Shaping a nanobody against a cupin domain

An arginine on a loop of the target, a cupin type-2 domain-containing protein, is the landmark of this site. The starting nanobody meets it with two aspartates, a tyrosine ring and a backbone hydrogen bond. All structures and outcomes described here come from computer prediction, not from laboratory measurement.

Target sequence: MKIIRSKSFTGDRAWAALDIANMNGITTRLHWTDQPYKWHVNDGEEVFVVLDGQVRMCYREEGVEKETLLEAGDIFYAAVGTEHVARPLGEARILVIETEGSV

Starting nanobody: QVQLVETGGGLVQAGGSLRLSCAASGRTLEYYDVAWFRQAPGTEREFVALIDAFDYIKYADSVKGRFVISRDNDKNMAYLQMNSLKSEDTAIYYCGAYTHPPGTTYYSDSAYKYWGQGTQVTVSS

Residues are numbered sequentially along each chain, not by an antibody scheme. The arginine is target R13, and its salt-bridge partners are binder D33 and D52. The binder's CDR1 loop reaches target K38, D43 and the C-terminal tail, while CDR3 lies against target W15, A17, D19 and R29. This nanobody is the first working design.

Trial 1. The E30->Q, Y32->L, Y56->D variant is predicted to be far less able to bind the target. It has no reliable modelled position, so its contacts are unknown. The original residues hydrogen-bond to target K38 and G101 and lie against target R13, respectively, so three parts of the site are involved at once. The substitutions are dropped.

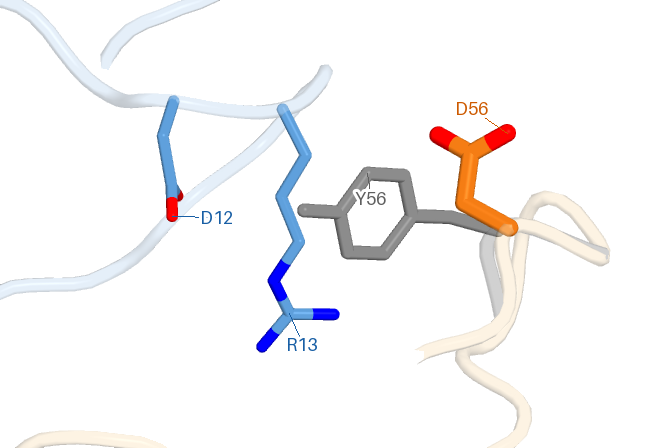
Y56->D, overlaid on the earlier pose near target D12 and R13, with the old side chain gray, the new one orange and target residues blue. Each close-up shows one of several predicted models, with close polar atoms joined by dashes; some don't hold up in repeat predictions, and the text doesn't count them.

Trial 2. With R27->S, D52->A and Y98->R in place, the binder is expected to fall far below the working design. Its placement is again uncertain. The substitutions remove the salt-bridge partners of target D43 and R13 and a ring that rests on target E100, any of which could matter. None is kept.

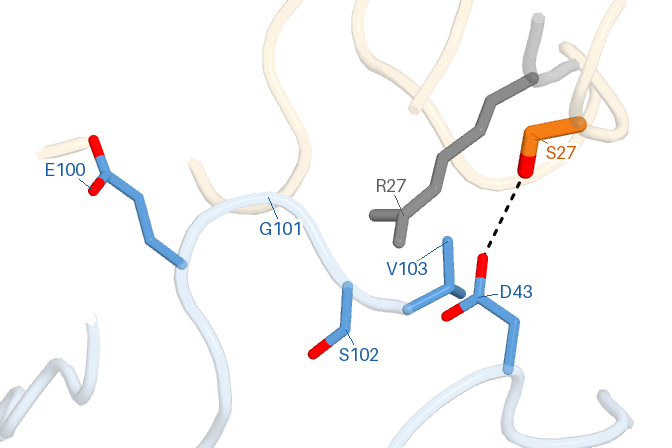
R27->S near target D43 and the tail from E100 to V103.

Trial 3. Y31->F, Y98->G and H100->F make a looser predicted binder, and are set aside. No dependable pose emerges to explain why. Glycine removes the ring beside target E100, and phenylalanine cannot reproduce histidine's polarity next to target W15 and H31, but neither effect is isolated.

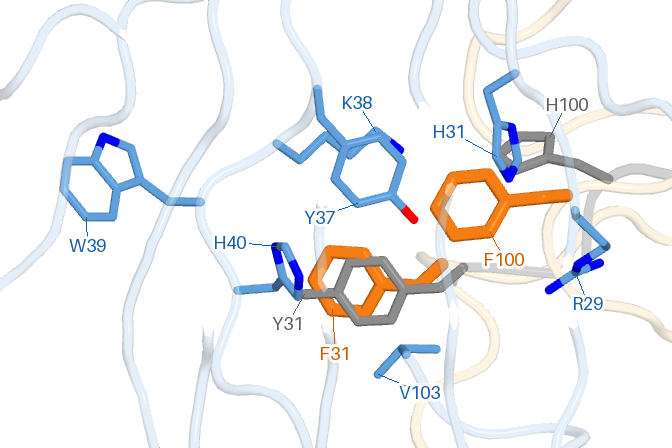
H100->F and Y31->F with target R29, H31, K38 and H40.

Trial 4. The P101->W, G103->V complex is modelled as less tight than that of the working design, which stands. Tryptophan reaches target D19 and valine touches target D12, but the backbone bond from position 103 to target A17 disappears. Binder T99 and H100 also lose their backbone bonds to target R29. Proline and glycine strongly influence loop shape, so replacing them may pull CDR3 out of alignment.

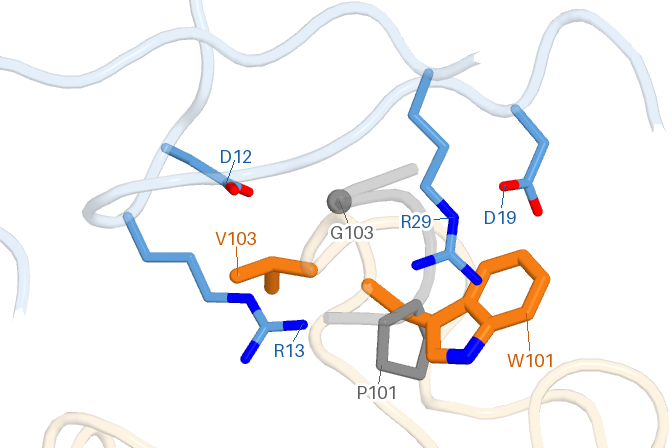
G103->V and P101->W with target D12, R13, D19 and R29.

Trial 5. The F54->L, G103->Y variant is predicted to be better able to bind. Leucine gives up target W15 but stays against Y37 and K38. Tyrosine preserves the backbone bond to target A17 and covers target F9, G11, D12 and A16, where glycine offers no side chain. This added packing is a plausible source of the gain, and both substitutions enter the working design.

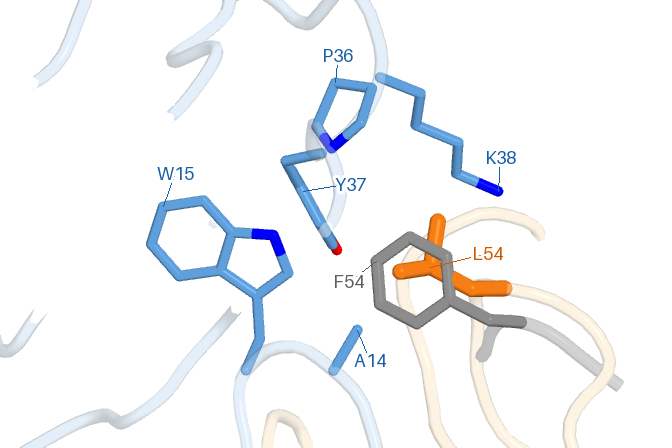
F54->L beside target W15, Y37 and K38.

Trial 6. With Y56->W and T99->R in place, the binder is expected to outperform the working design. Tryptophan lays a broader ring against target R13, a favorable pairing with arginine's flat, charged end. Binder R99 retains the backbone bond to target R29 while adding a salt bridge to target E98, a hydrogen bond to the S102 backbone and packing along the tail. Both are carried forward.

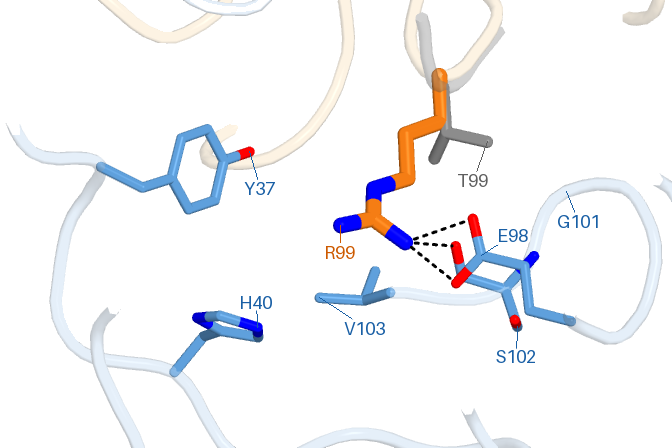
T99->R among target E98, G101, S102 and V103.

Trial 7. R99->W and Y103->K loosen predicted binding. Tryptophan touches several target residues, but forms neither the salt bridge to E98 nor the bonds to R29 and S102. Lysine leaves the patch around target F9, loses the A17 bond and merely grazes D19. Two CDR3 anchors appear to weaken together, and the pair is discarded.

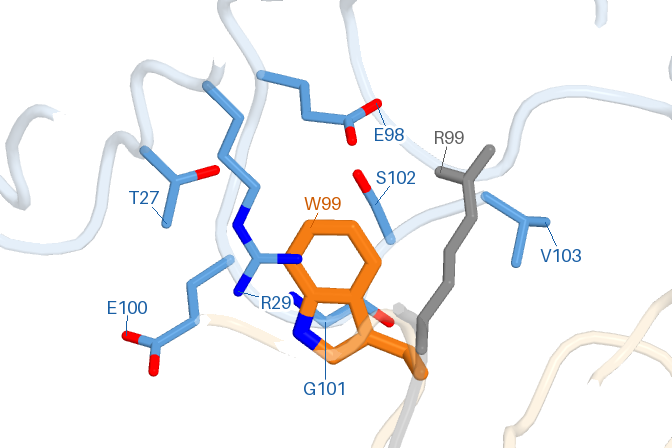
R99->W with target R29, E98, E100 and G101.

Trial 8. The P102->D, Y103->F complex is computed to hold more tightly than that of the working design. Aspartate hydrogen-bonds to the backbone of target D19, although this brings two negative charges close. Phenylalanine keeps the bond to target A17 and sits against F9, A16 and L18, a nonpolar surface suited to its ring. These contacts may outweigh the repulsion and the lost bond from binder P101 to target R13. Both substitutions stay.

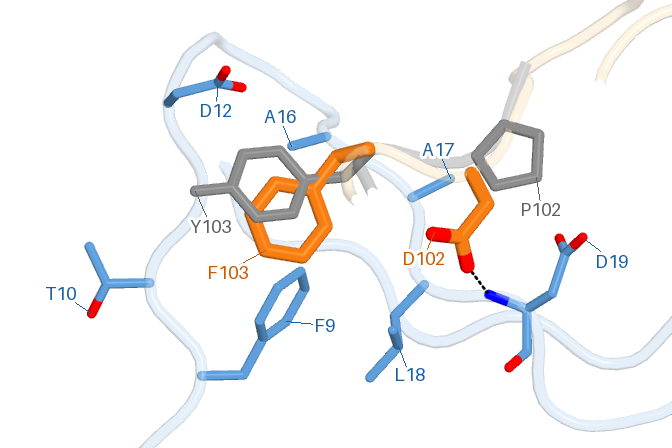
Y103->F and P102->D with target F9, A16, L18 and D19.

Trial 9. The Y98->F, D102->F variant is predicted to be much less able to bind, and is dropped. Without its hydroxyl, position 98 loses the hydrogen bond it now makes to target E100. Binder F102 trades the bond to target D19 for packing against D19 and R29. Binder R99 and H100 both lose their backbone bonds to that arginine, suggesting that the new ring disturbs the loop.

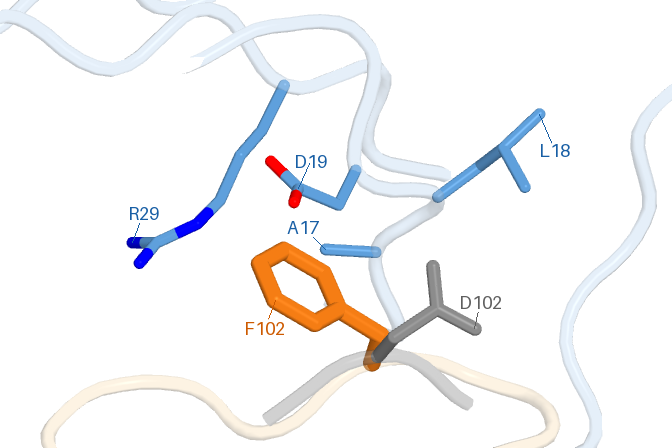
D102->F near target A17, L18, D19 and R29.

Trial 10. With D52->L, A53->G and F103->W in place, the binder is expected to underperform the working design by a wide margin. Leucine still touches target R13 but cannot pair with its charge, and position 53 loses its backbone bond to target K38. Binder Y31 and Y32 lose hydrogen bonds too. Tryptophan spreads further across the target's F9 loop, apparently without compensating. None is retained.

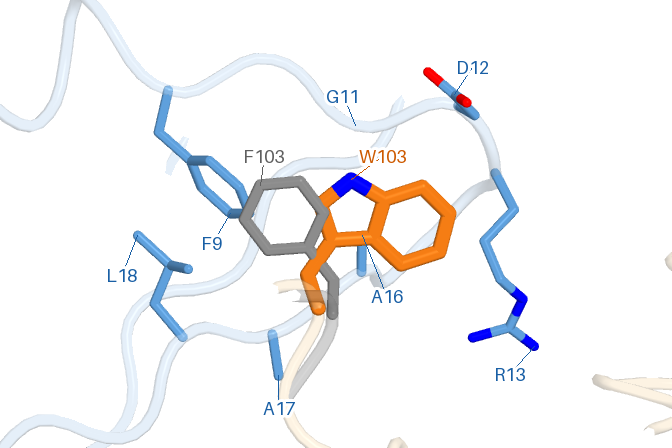
F103->W with target F9, G11, D12, R13 and A16.

Trial 11. W56->Y and P101->W make a far looser predicted binder, and are rejected. Tyrosine remains against target R13, so the larger structural change lies in CDR3. Where proline only brushes the target, tryptophan presses against target W15, R29, H31 and Y37. As in trial 4, both backbone bonds to target R29 vanish, which suggests that this bulk displaces its neighbors.

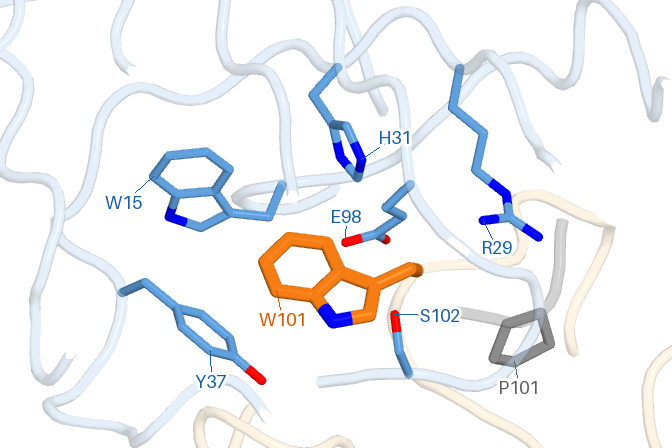
P101->W, with the old binder overlaid on the new pose, near target W15, R29, H31 and Y37.

Trial 12. The Y31->F, F103->Y, Y107->E complex is modelled as tighter than that of the working design. Binder F31 loses a hydrogen bond to target W39 but adds target Y37 to its packing partners. Binder Y103 holds the patch at target F9 and L18. Position 107 makes no lasting contact before or after, yet neighboring Y106 now bonds to target D12 and leans on R13, so part of the gain may be indirect. All three are adopted.

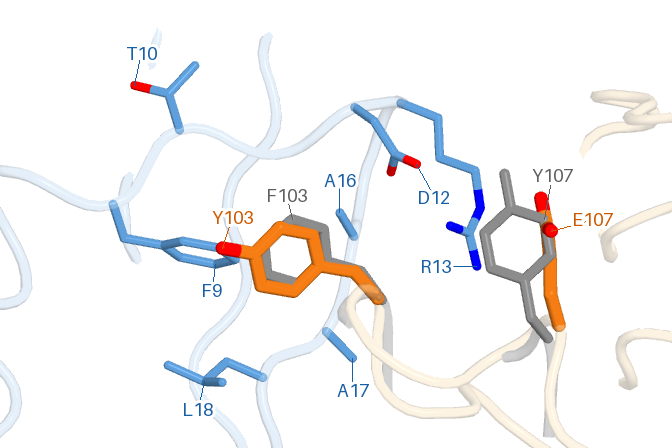
F103->Y and Y107->E with target F9, D12, R13 and L18.

Trial 13. The R27->Y, R99->T, Y106->R variant is predicted to be far less able to bind. Salt bridges to target D43 and E98 are lost, along with two hydrogen bonds to the tail. Binder R106 pairs with target D12 but approaches the like charge of R13. The cost cannot be divided among the three, and the working design is unchanged.

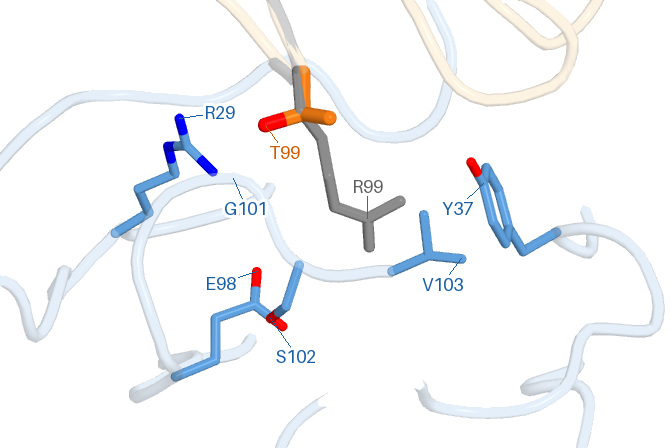
R99->T with target R29, E98, S102 and V103.

Trial 14. With F31->Y, R99->T and Y103->V in place, the binder is expected roughly to match the working design, which is retained. Tyrosine regains the bond to target W39, and valine maintains both the nonpolar packing and the bond to target A17. Threonine again forfeits the bridge to target E98. That bridge therefore seems dispensable here, pointing toward positions 27 and 106 for much of the previous loss.

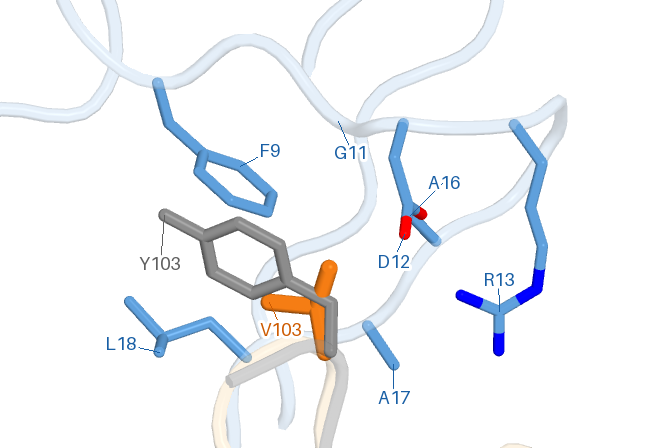
Y103->V with target F9, A16, A17 and L18.

Trial 15. F31->D and D102->G leave predicted binding neither clearly tighter nor looser, and are not adopted. Aspartate keeps only the contact with target V103, and glycine gives up the bond to target D19. Binder Y32 and Y98 also lose hydrogen bonds. New contacts from binder H100 to target W15 may compensate, but they do not fully explain such tolerance.

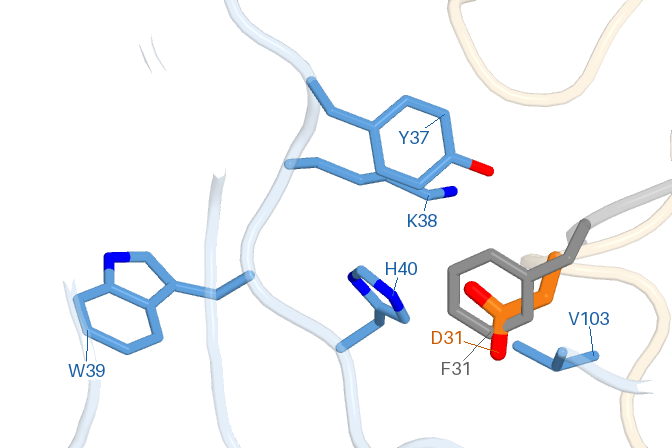
F31->D with target Y37, K38, H40 and V103.

Trial 16. The Y32->F, P101->K complex is computed to hold much less tightly than that of the working design. Phenylalanine lacks the hydroxyl that bonds to target G101. Lysine gains a salt bridge to target D19, but binder R99 loses its backbone bond to target R29 and sits near that residue's positive charge, while binder H100 leaves target R29 and H31. The new bridge may come at the price of a shifted loop. Neither substitution is kept.

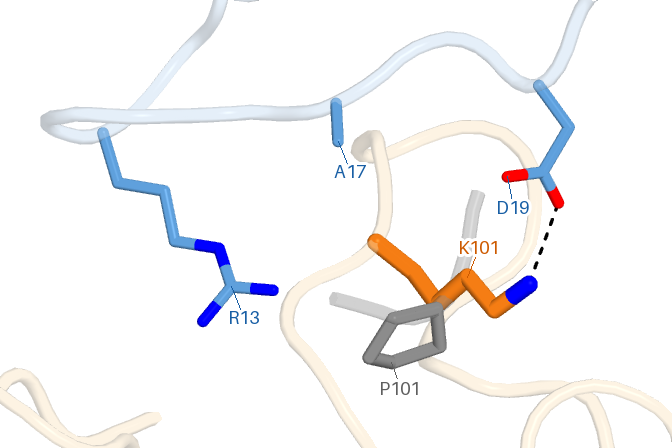
P101->K with target R13, A17 and D19.

The best design is the one from trial 12, predicted to bind far better than the start, with a confidently modelled interface. It carries Y31->F, F54->L, Y56->W, T99->R, P102->D, G103->Y and Y107->E.

Final nanobody: QVQLVETGGGLVQAGGSLRLSCAASGRTLEFYDVAWFRQAPGTEREFVALIDALDWIKYADSVKGRFVISRDNDKNMAYLQMNSLKSEDTAIYYCGAYRHPDYTTYESDSAYKYWGQGTQVTVSS

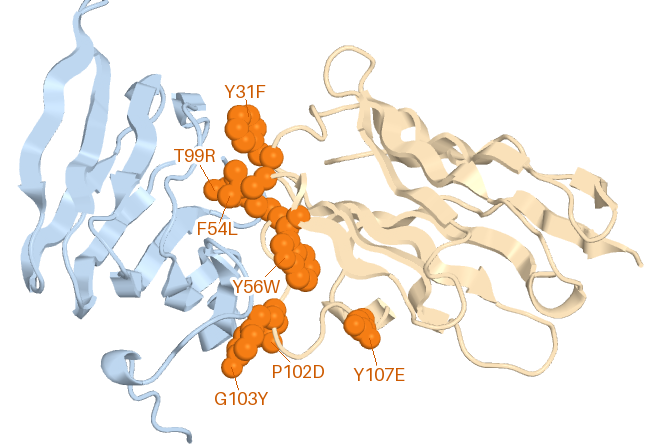
The final complex, with the target pale blue, the binder pale orange and side chains that differ from the start as orange spheres.

The predictions favor a binder that surrounds target R13 with acids at positions 33 and 52 and aromatic rings at 56 and 106. Across the site, they favor binder R27 opposite target D43 and tyrosines at 32 and 98 beside the tail. Arginine at 99 suits target E98, though threonine can be tolerated. Position 103 is best served by a side chain that covers the nonpolar patch at target F9 while preserving the backbone bond to A17, as tyrosine, phenylalanine and valine can. Leucine suffices at 54, and position 31 is comparatively permissive.

Because the substitutions come in groups, the cautions are inferences. Every variant that replaces binder R27, Y32, D52, Y98 or P101 fares worse, as does the one with a ring at 102. Above all, the predictions disfavor large CDR3 side chains that win new contacts at the expense of the loop's backbone bonds to target R29.